The binder covers a surface where a largely nonpolar helix meets loops carrying both charged and hydrophobic side chains. This surface belongs to an oxidoreductase FAD/NAD(P)-binding domain-containing protein from Bacteroidota, and the 64-residue minibinder lies across it with two helices and an N-terminal loop.

Target sequence: MGIHYVFFADDLGIASVYPALKDRLAKPGYTHVSLLYRSADSLYAFQKELEILHRHFPTRLLIYYYSGKPARQWIIEQGDIEAVLNANTMRQMSFIISGNELFTKNIKEVLLFLGIEDVAIQEQYFTE

Starting binder: NNYDFANIDFTVFTNSLEGQILYFEYRIYQFEEALKTVDPKNTDLISAIKTLLEFSKKKLARLQ

The predicted pose of the binder on its target:
Amino acid sequence: MGIHYVFFADDLGIASVYPALKDRLAKPGYTHVSLLYRSADSLYAFQKELEILHRHFPTRLLIYYYSGKPARQWIIEQGDIEAVLNANTMRQMSFIISGNELFTKNIKEVLLFLGIEDVAIQEQYFTE
Amino acid sequence: NNYDFANIDFTVFTNSLEGQILYFEYRIYQFEEALKTVDPKNTDLISAIKTLLEFSKKKLARLQ
Repeated sequence: MGIHYVFFADDLGIASVYPALKDRLAKPGYTHVSLLYRSADSLYAFQKELEILHRHFPTRLLIYYYSGKPARQWIIEQGDIEAVLNANTMRQMSFIISGNELFTKNIKEVLLFLGIEDVAIQEQYFTE
Repeated sequence: NNYDFANIDFTVFTNSLEGQILYFEYRIYQFEEALKTVDPKNTDLISAIKTLLEFSKKKLARLQ
């Protein structure tokens, strides 16, 4: 029995997502992790650490970076999430969002449109 | 100026030096507030927030 954890993080939410994804990867078993990481300034905190994790877990960890500079792929869109769904080989999927209110709302709306309602909002420390 | 940062797309806002400064000030504020409320037993989260706080402070200092 395997599970695919799909994390969505902005520049704030990566604080809670980074330790959580490490924990999921460190456990033995059939786990895959995807991270969709949006940074407003194209400077990704933990990027070196994430690349090291990817090299250690090349089939279990996928990381997608989204940046507004240059603005080619700065929004996490429905097509990006569909690509993760279509590539999934695990029996179960779990969706976790961490970020500011606008980021969280936008991702939840796309997931709901795709029929995904069981979404964890992790670490509500970031308010307006 | 007080901006409603919860409802601003920062990728557009950070096209200017002033916007970049406000963005990193916003991040610093959020991380400092988070440290006040996070469960003190969650040492991994605390460590991650502190790393991001230092990262943001260094970037802000370079902008000024």

All structures and outcomes here are computed, not measured. Each mutant is made from the current lead and compared with it, beginning with the starting binder.

## Mutant 1: T14Q

Q: What does T14Q do in the binder's N-terminal loop?

A: It underperforms in silico. The backbone of T14 hydrogen-bonds to target K69, whereas the mutant cannot be placed reliably. Branched threonine may help shape the loop for that bond.

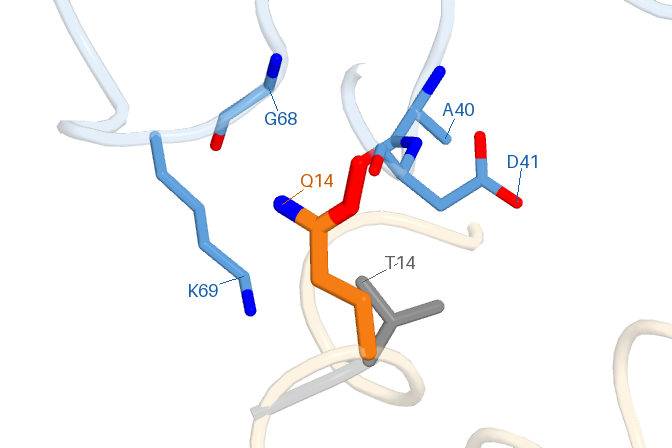
T14Q near target A40, D41, G68 and K69, with the old side chain gray, the new one orange and target residues blue. Each close-up shows one of several predicted models, with close polar atoms joined by dashes; some don't hold up in repeat predictions, and the text doesn't count them.

## Mutant 2: T37K

Q: How does T37K in binder helix 1 fare?

A: It outperforms the current lead in silico and replaces it. Threonine only grazes target Y125, while the longer lysine rests against it, which may explain the gain. Binder A34 and L45 add contacts with target F126 and A15, respectively, though binder A6 loses its backbone hydrogen bond to target L102.

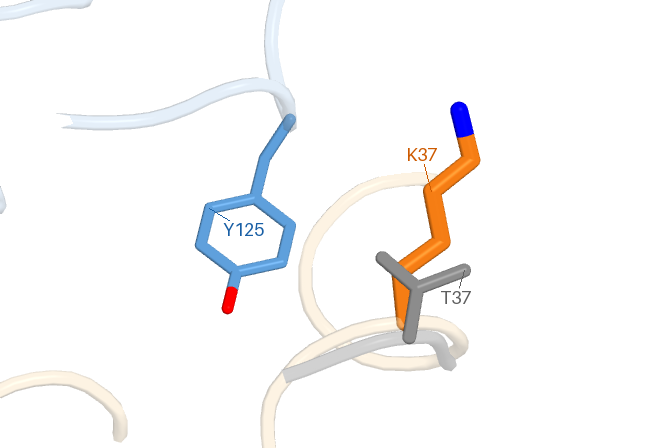
T37K beside target Y125.

## Mutant 3: K59R

Q: What follows from K59R, which keeps a positive charge in binder helix 2?

A: The mutant underperforms by a wide margin in silico. K59 lies against target L43, but with arginine this sequence yields no dependable complex, so contacts cannot explain the drop.

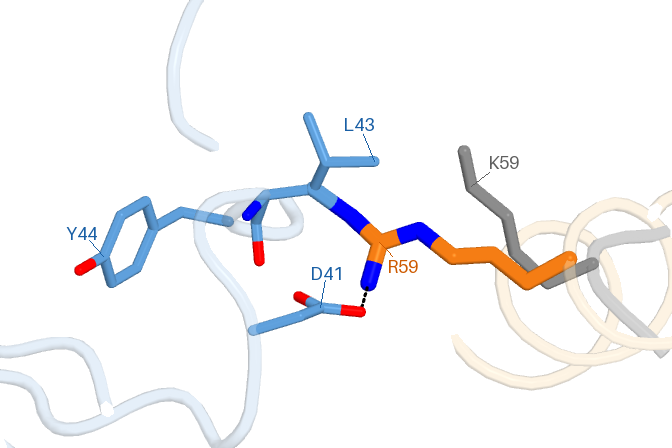
K59R near target D41, L43 and Y44.

## Mutant 4: Q30L

Q: How does binder helix 1 respond to Q30L?

A: In silico, this substitution underperforms. Q30 touches target L12 and F126 and hydrogen-bonds to the backbone of target T127. Leucine cannot make that bond, a plausible cost, although the mutant's placement is uncertain.

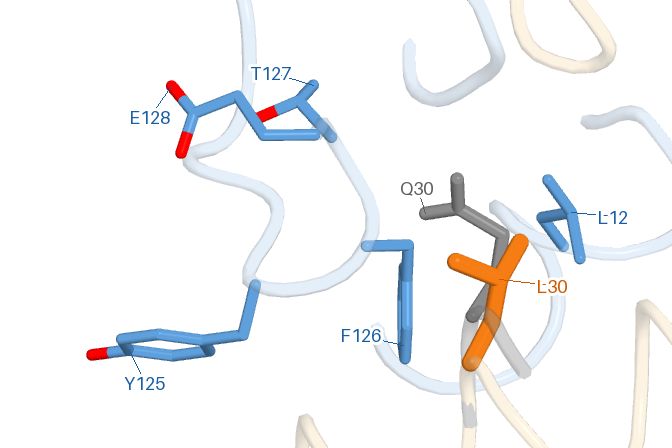
Q30L near target L12, F126 and T127.

## Mutant 5: A34K

Q: What happens with A34K, a turn further along binder helix 1?

A: It underperforms badly in silico. The small alanine sits against target F126, and the mutant has no trustworthy binding mode. A long, charged side chain may not fit there.

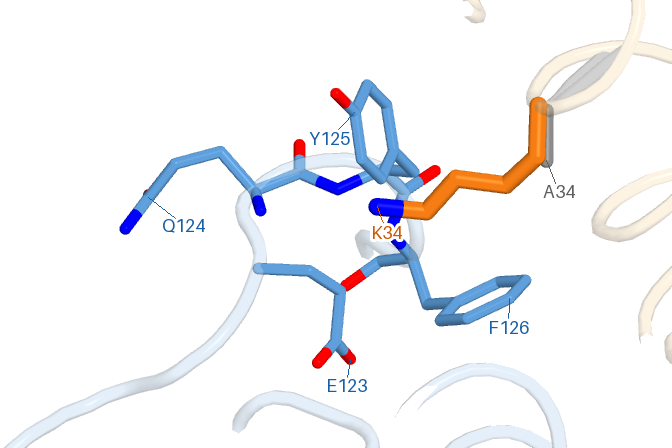
A34K, overlaid on the earlier pose, near target E123, Q124, Y125 and F126.

## Mutant 6: L45H

Q: Where does L45H in binder helix 2 rank?

A: It heavily underperforms the current lead in silico. L45 nestles against target A15, S16 and Y125, while the mutant cannot be positioned with confidence. Polar histidine probably suits this mostly nonpolar patch poorly.

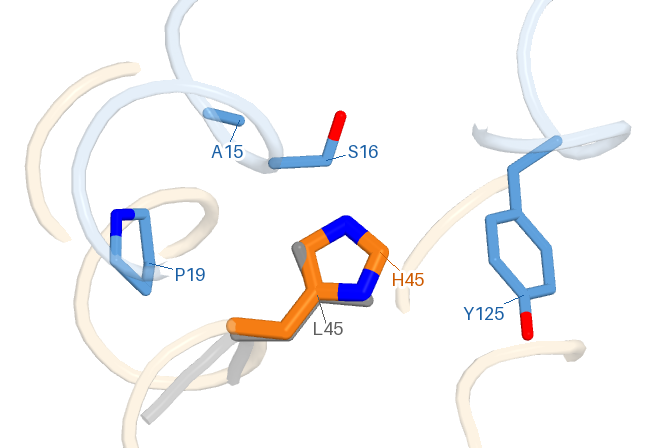
L45H, overlaid on the earlier pose, near target A15, S16, P19 and Y125.

## Mutant 7: Q30R

Q: What about another substitution at binder position 30, Q30R?

A: Arginine outperforms glutamine in silico and is carried forward. It keeps the contacts with target L12 and F126 and trades the hydrogen bond to target T127 for a salt bridge with target E101. Binder T14 also meets target A40. A long stem with a polar tip seems to suit position 30.

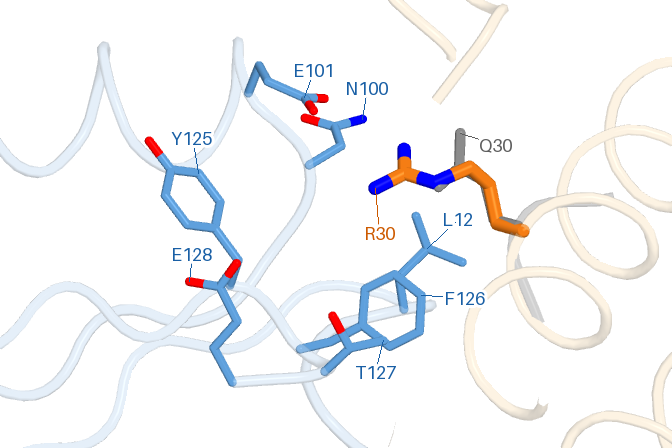
Q30R near target L12, E101, F126 and T127.

## Mutant 8: F10H and Y26V

Q: What comes of pairing F10H in the binder's loop with Y26V in helix 1?

A: Together they underperform severely in silico. F10 only brushes target A40, Y26 leans on target L12, and the mutant gives no reliable arrangement to compare. Neither substitution can be blamed alone.

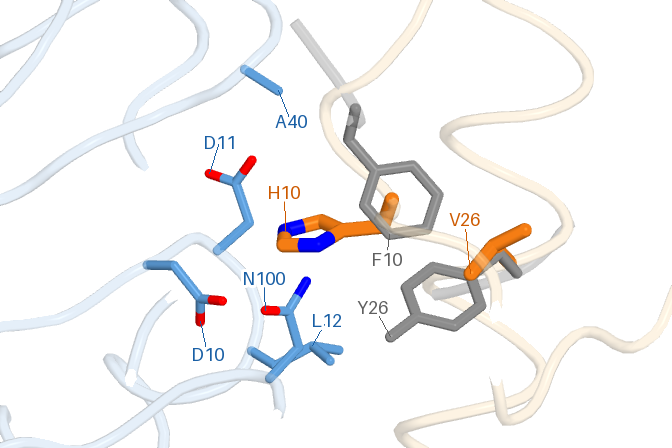
F10H and Y26V, overlaid on the earlier pose, near target D11, L12, A40 and N100.

## Mutant 9: F10E

Q: How does the binder's loop take a negative charge, F10E?

A: This mutant outperforms in silico and becomes the current lead. A marginal contact with target A40 gives way to a hydrogen bond with target N100, which may anchor the loop. Binder T11 and N15 gain contacts with target A71 and K69, while binder T14 and Y26 lose theirs with target A40 and L12.

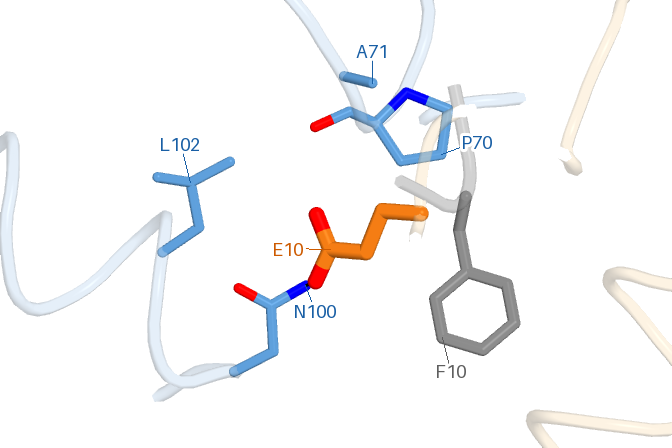
F10E, with the old binder overlaid on the new pose, near target P70, A71, N100 and L102.

## Mutant 10: N15D

Q: What is the effect of N15D in the same binder loop?

A: It outperforms in silico and is kept. Both residues lie against target K69, and binder T11 loses its contact with target A71. Packing does not explain the gain, but aspartate may complement the positive charge of target K69 and R72.

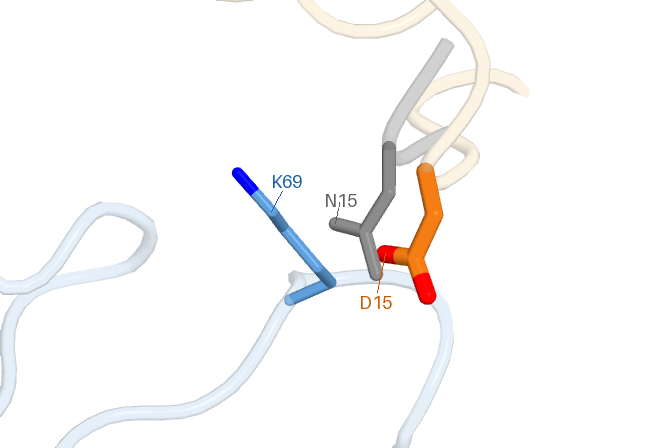
N15D beside target K69.

## Mutant 11: R30M

Q: How does R30M in binder helix 1 compare?

A: Methionine underperforms arginine in silico. Both touch target L12 and F126, and binder Y26 regains target L12. The current lead no longer shows the salt bridge to target E101, so the contacts leave the loss unexplained, though a preference for a polar tip would also fit Q30L.

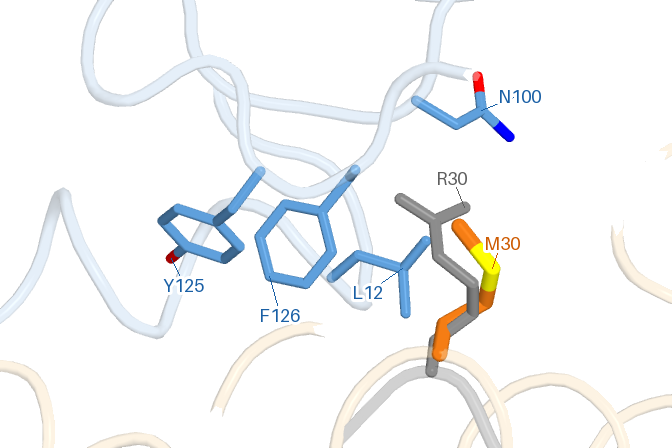
R30M near target L12, N100, Y125 and F126.

## Mutant 12: F13P

Q: What does F13P do to the binder's N-terminal loop?

A: The mutant greatly underperforms in silico. F13 rests on target P70, whereas proline makes no lasting contact, and binder Y23 also loses P70. Binder E10 switches from target N100 to a salt bridge with target R38, suggesting that the loop rearranges as well as losing its aromatic contact.

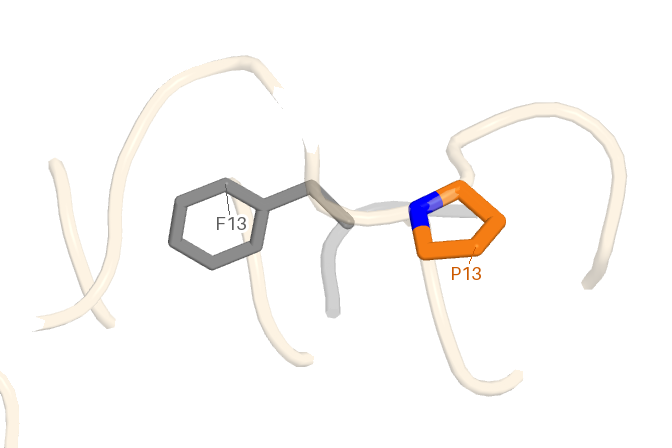
F13P, with the old binder overlaid on the new pose and no target residue close enough to draw.

## Mutant 13: A48V

Q: How does binder helix 2 respond to A48V?

A: In silico it underperforms sharply. Alanine fits against target A15, P19 and F46. Valine loses P19, and binder L45 loses target S16, so the added bulk may push the helix off the surface.

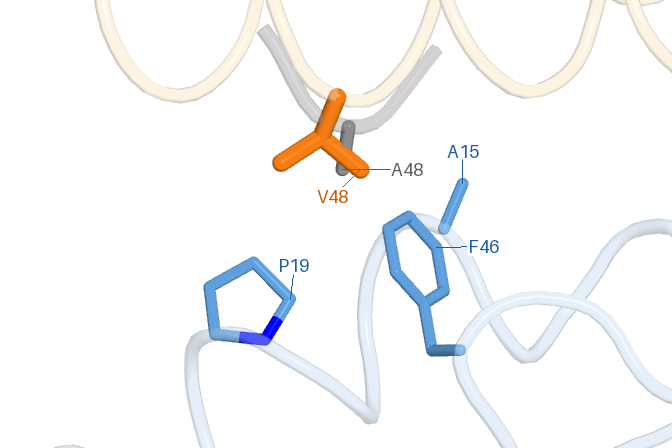
A48V near target A15, P19 and F46.

## Mutant 14: R27L and K59R

Q: What happens when R27L in binder helix 1 accompanies K59R in helix 2?

A: The pair far outperforms the current lead in silico, and both are carried forward. L27 keeps the packing against target D11 and L12 but gives up salt bridges to target D11 and D41. R59 takes over both bridges and hydrogen-bonds to target S39 and the backbone of target L43, a residue that lysine simply leaned on. Binder E10 shifts its hydrogen bonding from target N100 to the backbone of target E101 and L102, close to the like charge of E101.

K59R alone did much worse with R27 present, so two arginines may compete for the same acidic patch. That remains an inference, since R27L is not tested alone and other positions have changed since then.

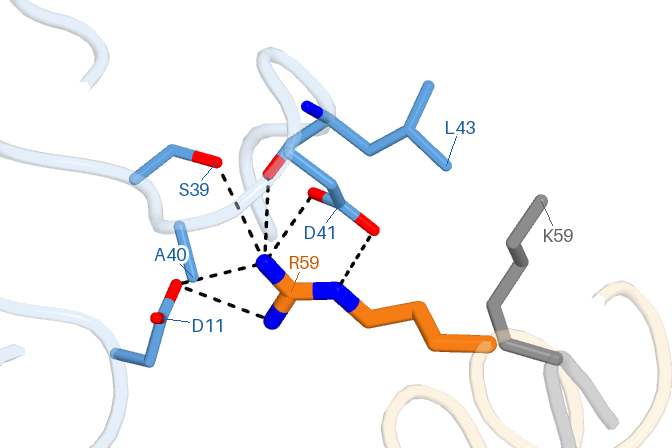
K59R near target D11, S39, D41 and L43.

## Mutant 15: K37L and L52F

Q: How do K37L in binder helix 1 and L52F in helix 2 fare together?

A: They underperform by a large margin in silico. K37 by now has no stable contact, and L37 only skims target Y125 and E128. Binder F52 keeps target I14, A45 and F46 but exchanges A15 for D11, and binder F13 loses target P70. The larger ring may shift the interface, but the two effects cannot be separated.

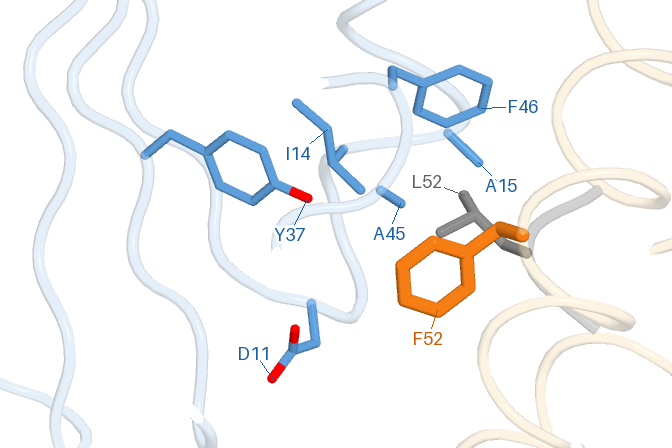
L52F near target D11, I14, A15, A45 and F46.

## Mutant 16: D15P

Q: Where does D15P in the binder's loop rank?

A: Proline strongly underperforms aspartate in silico. In the current lead, D15 touches target K69 and forms a salt bridge with target R72. Proline merely grazes target A71, and binder F13 and R62 lose target P70 and L43. Lost charge and a constrained backbone may both contribute.

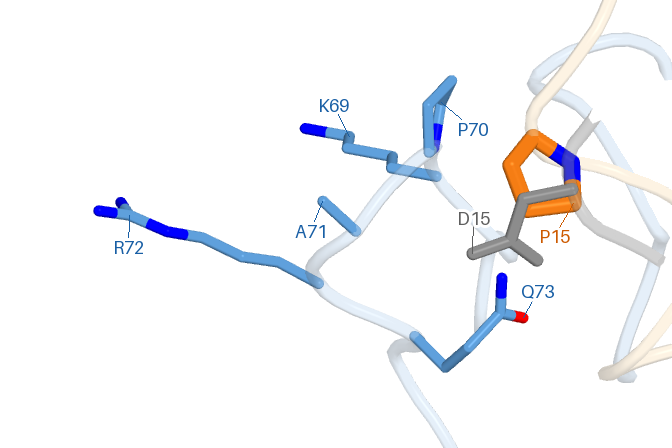
D15P near target K69, P70, A71 and R72.

## Mutant 17: Y23F

Q: What follows when Y23F removes a hydroxyl from binder helix 1?

A: The substitution underperforms in silico. The ring still meets target D11 and A40, but the hydrogen bond to D11 and the contact with target P70 disappear, which likely accounts for the decline.

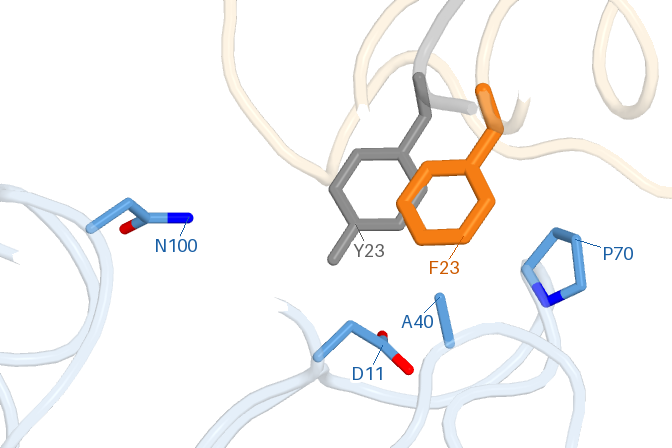
Y23F near target D11, A40, P70 and N100.

## Mutant 18: D39S

Q: What does D39S do in the loop between the binder's helices?

A: It roughly ties in silico, and the current lead stays. Neither residue holds a contact with the target, consistent with the lack of change.

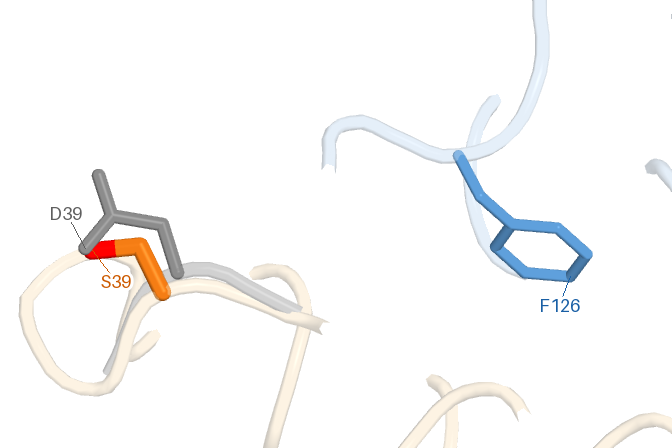
D39S with target F126.

## Mutant 19: I49L

Q: How does I49L in binder helix 2 compare?

A: It runs about level in silico and is not kept. Isoleucine brushes target A15, while leucine settles against target F126 with no evident benefit.

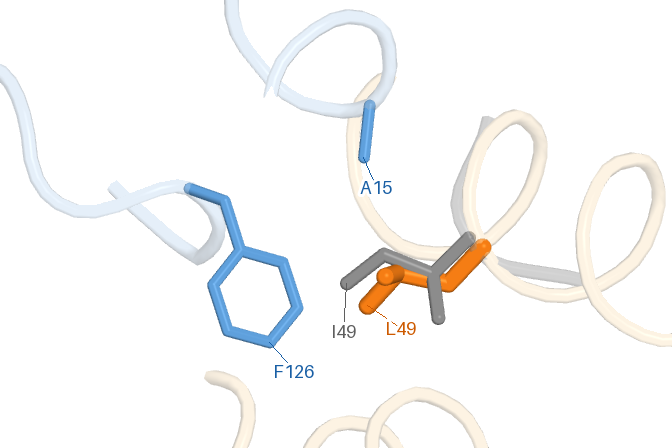
I49L near target A15 and F126.

## What this target wants from a binder

The best design overall is mutant 14, which carries F10E, N15D, R27L, Q30R, T37K and K59R. It far outperforms the start in silico, and its interface is predicted with confidence.

Final binder: NNYDFANIDETVFTDSLEGQILYFEYLIYRFEEALKKVDPKNTDLISAIKTLLEFSKKRLARLQ

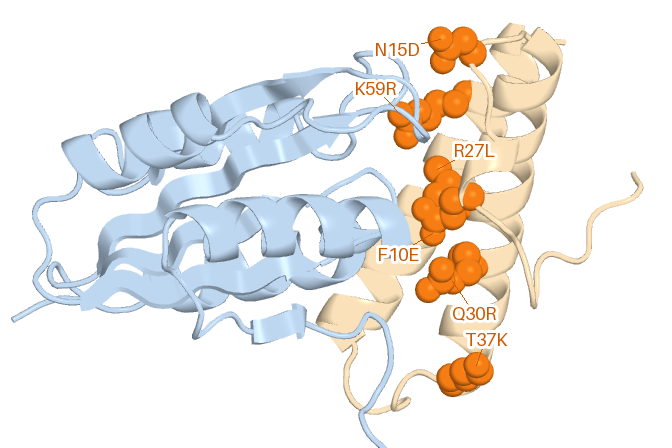
The final complex, with the target pale blue, the binder pale orange and side chains that differ from the start as orange spheres.

The predictions favor a closely fitted nonpolar face on binder helix 2, with L45, a small A48 and L52 covering the region around target A15, P19 and F46. At target D11 and D41, they favor binder R59 paired with L27, plus the hydroxyl of binder Y23. Binder position 30 does best with arginine beside target L12, and lysine is preferred to threonine at binder position 37, though its contact does not persist. In the binder's loop, they favor E10 near target N100 to L102, aromatic F13 on target P70, threonine at 14, and acidic D15 beside target K69 and R72.

They disfavor, in the binder, proline at 13 or 15, lysine at 34, histidine at 45, added bulk at 48, nonpolar replacements at 30 and, apparently, arginine at both 27 and 59.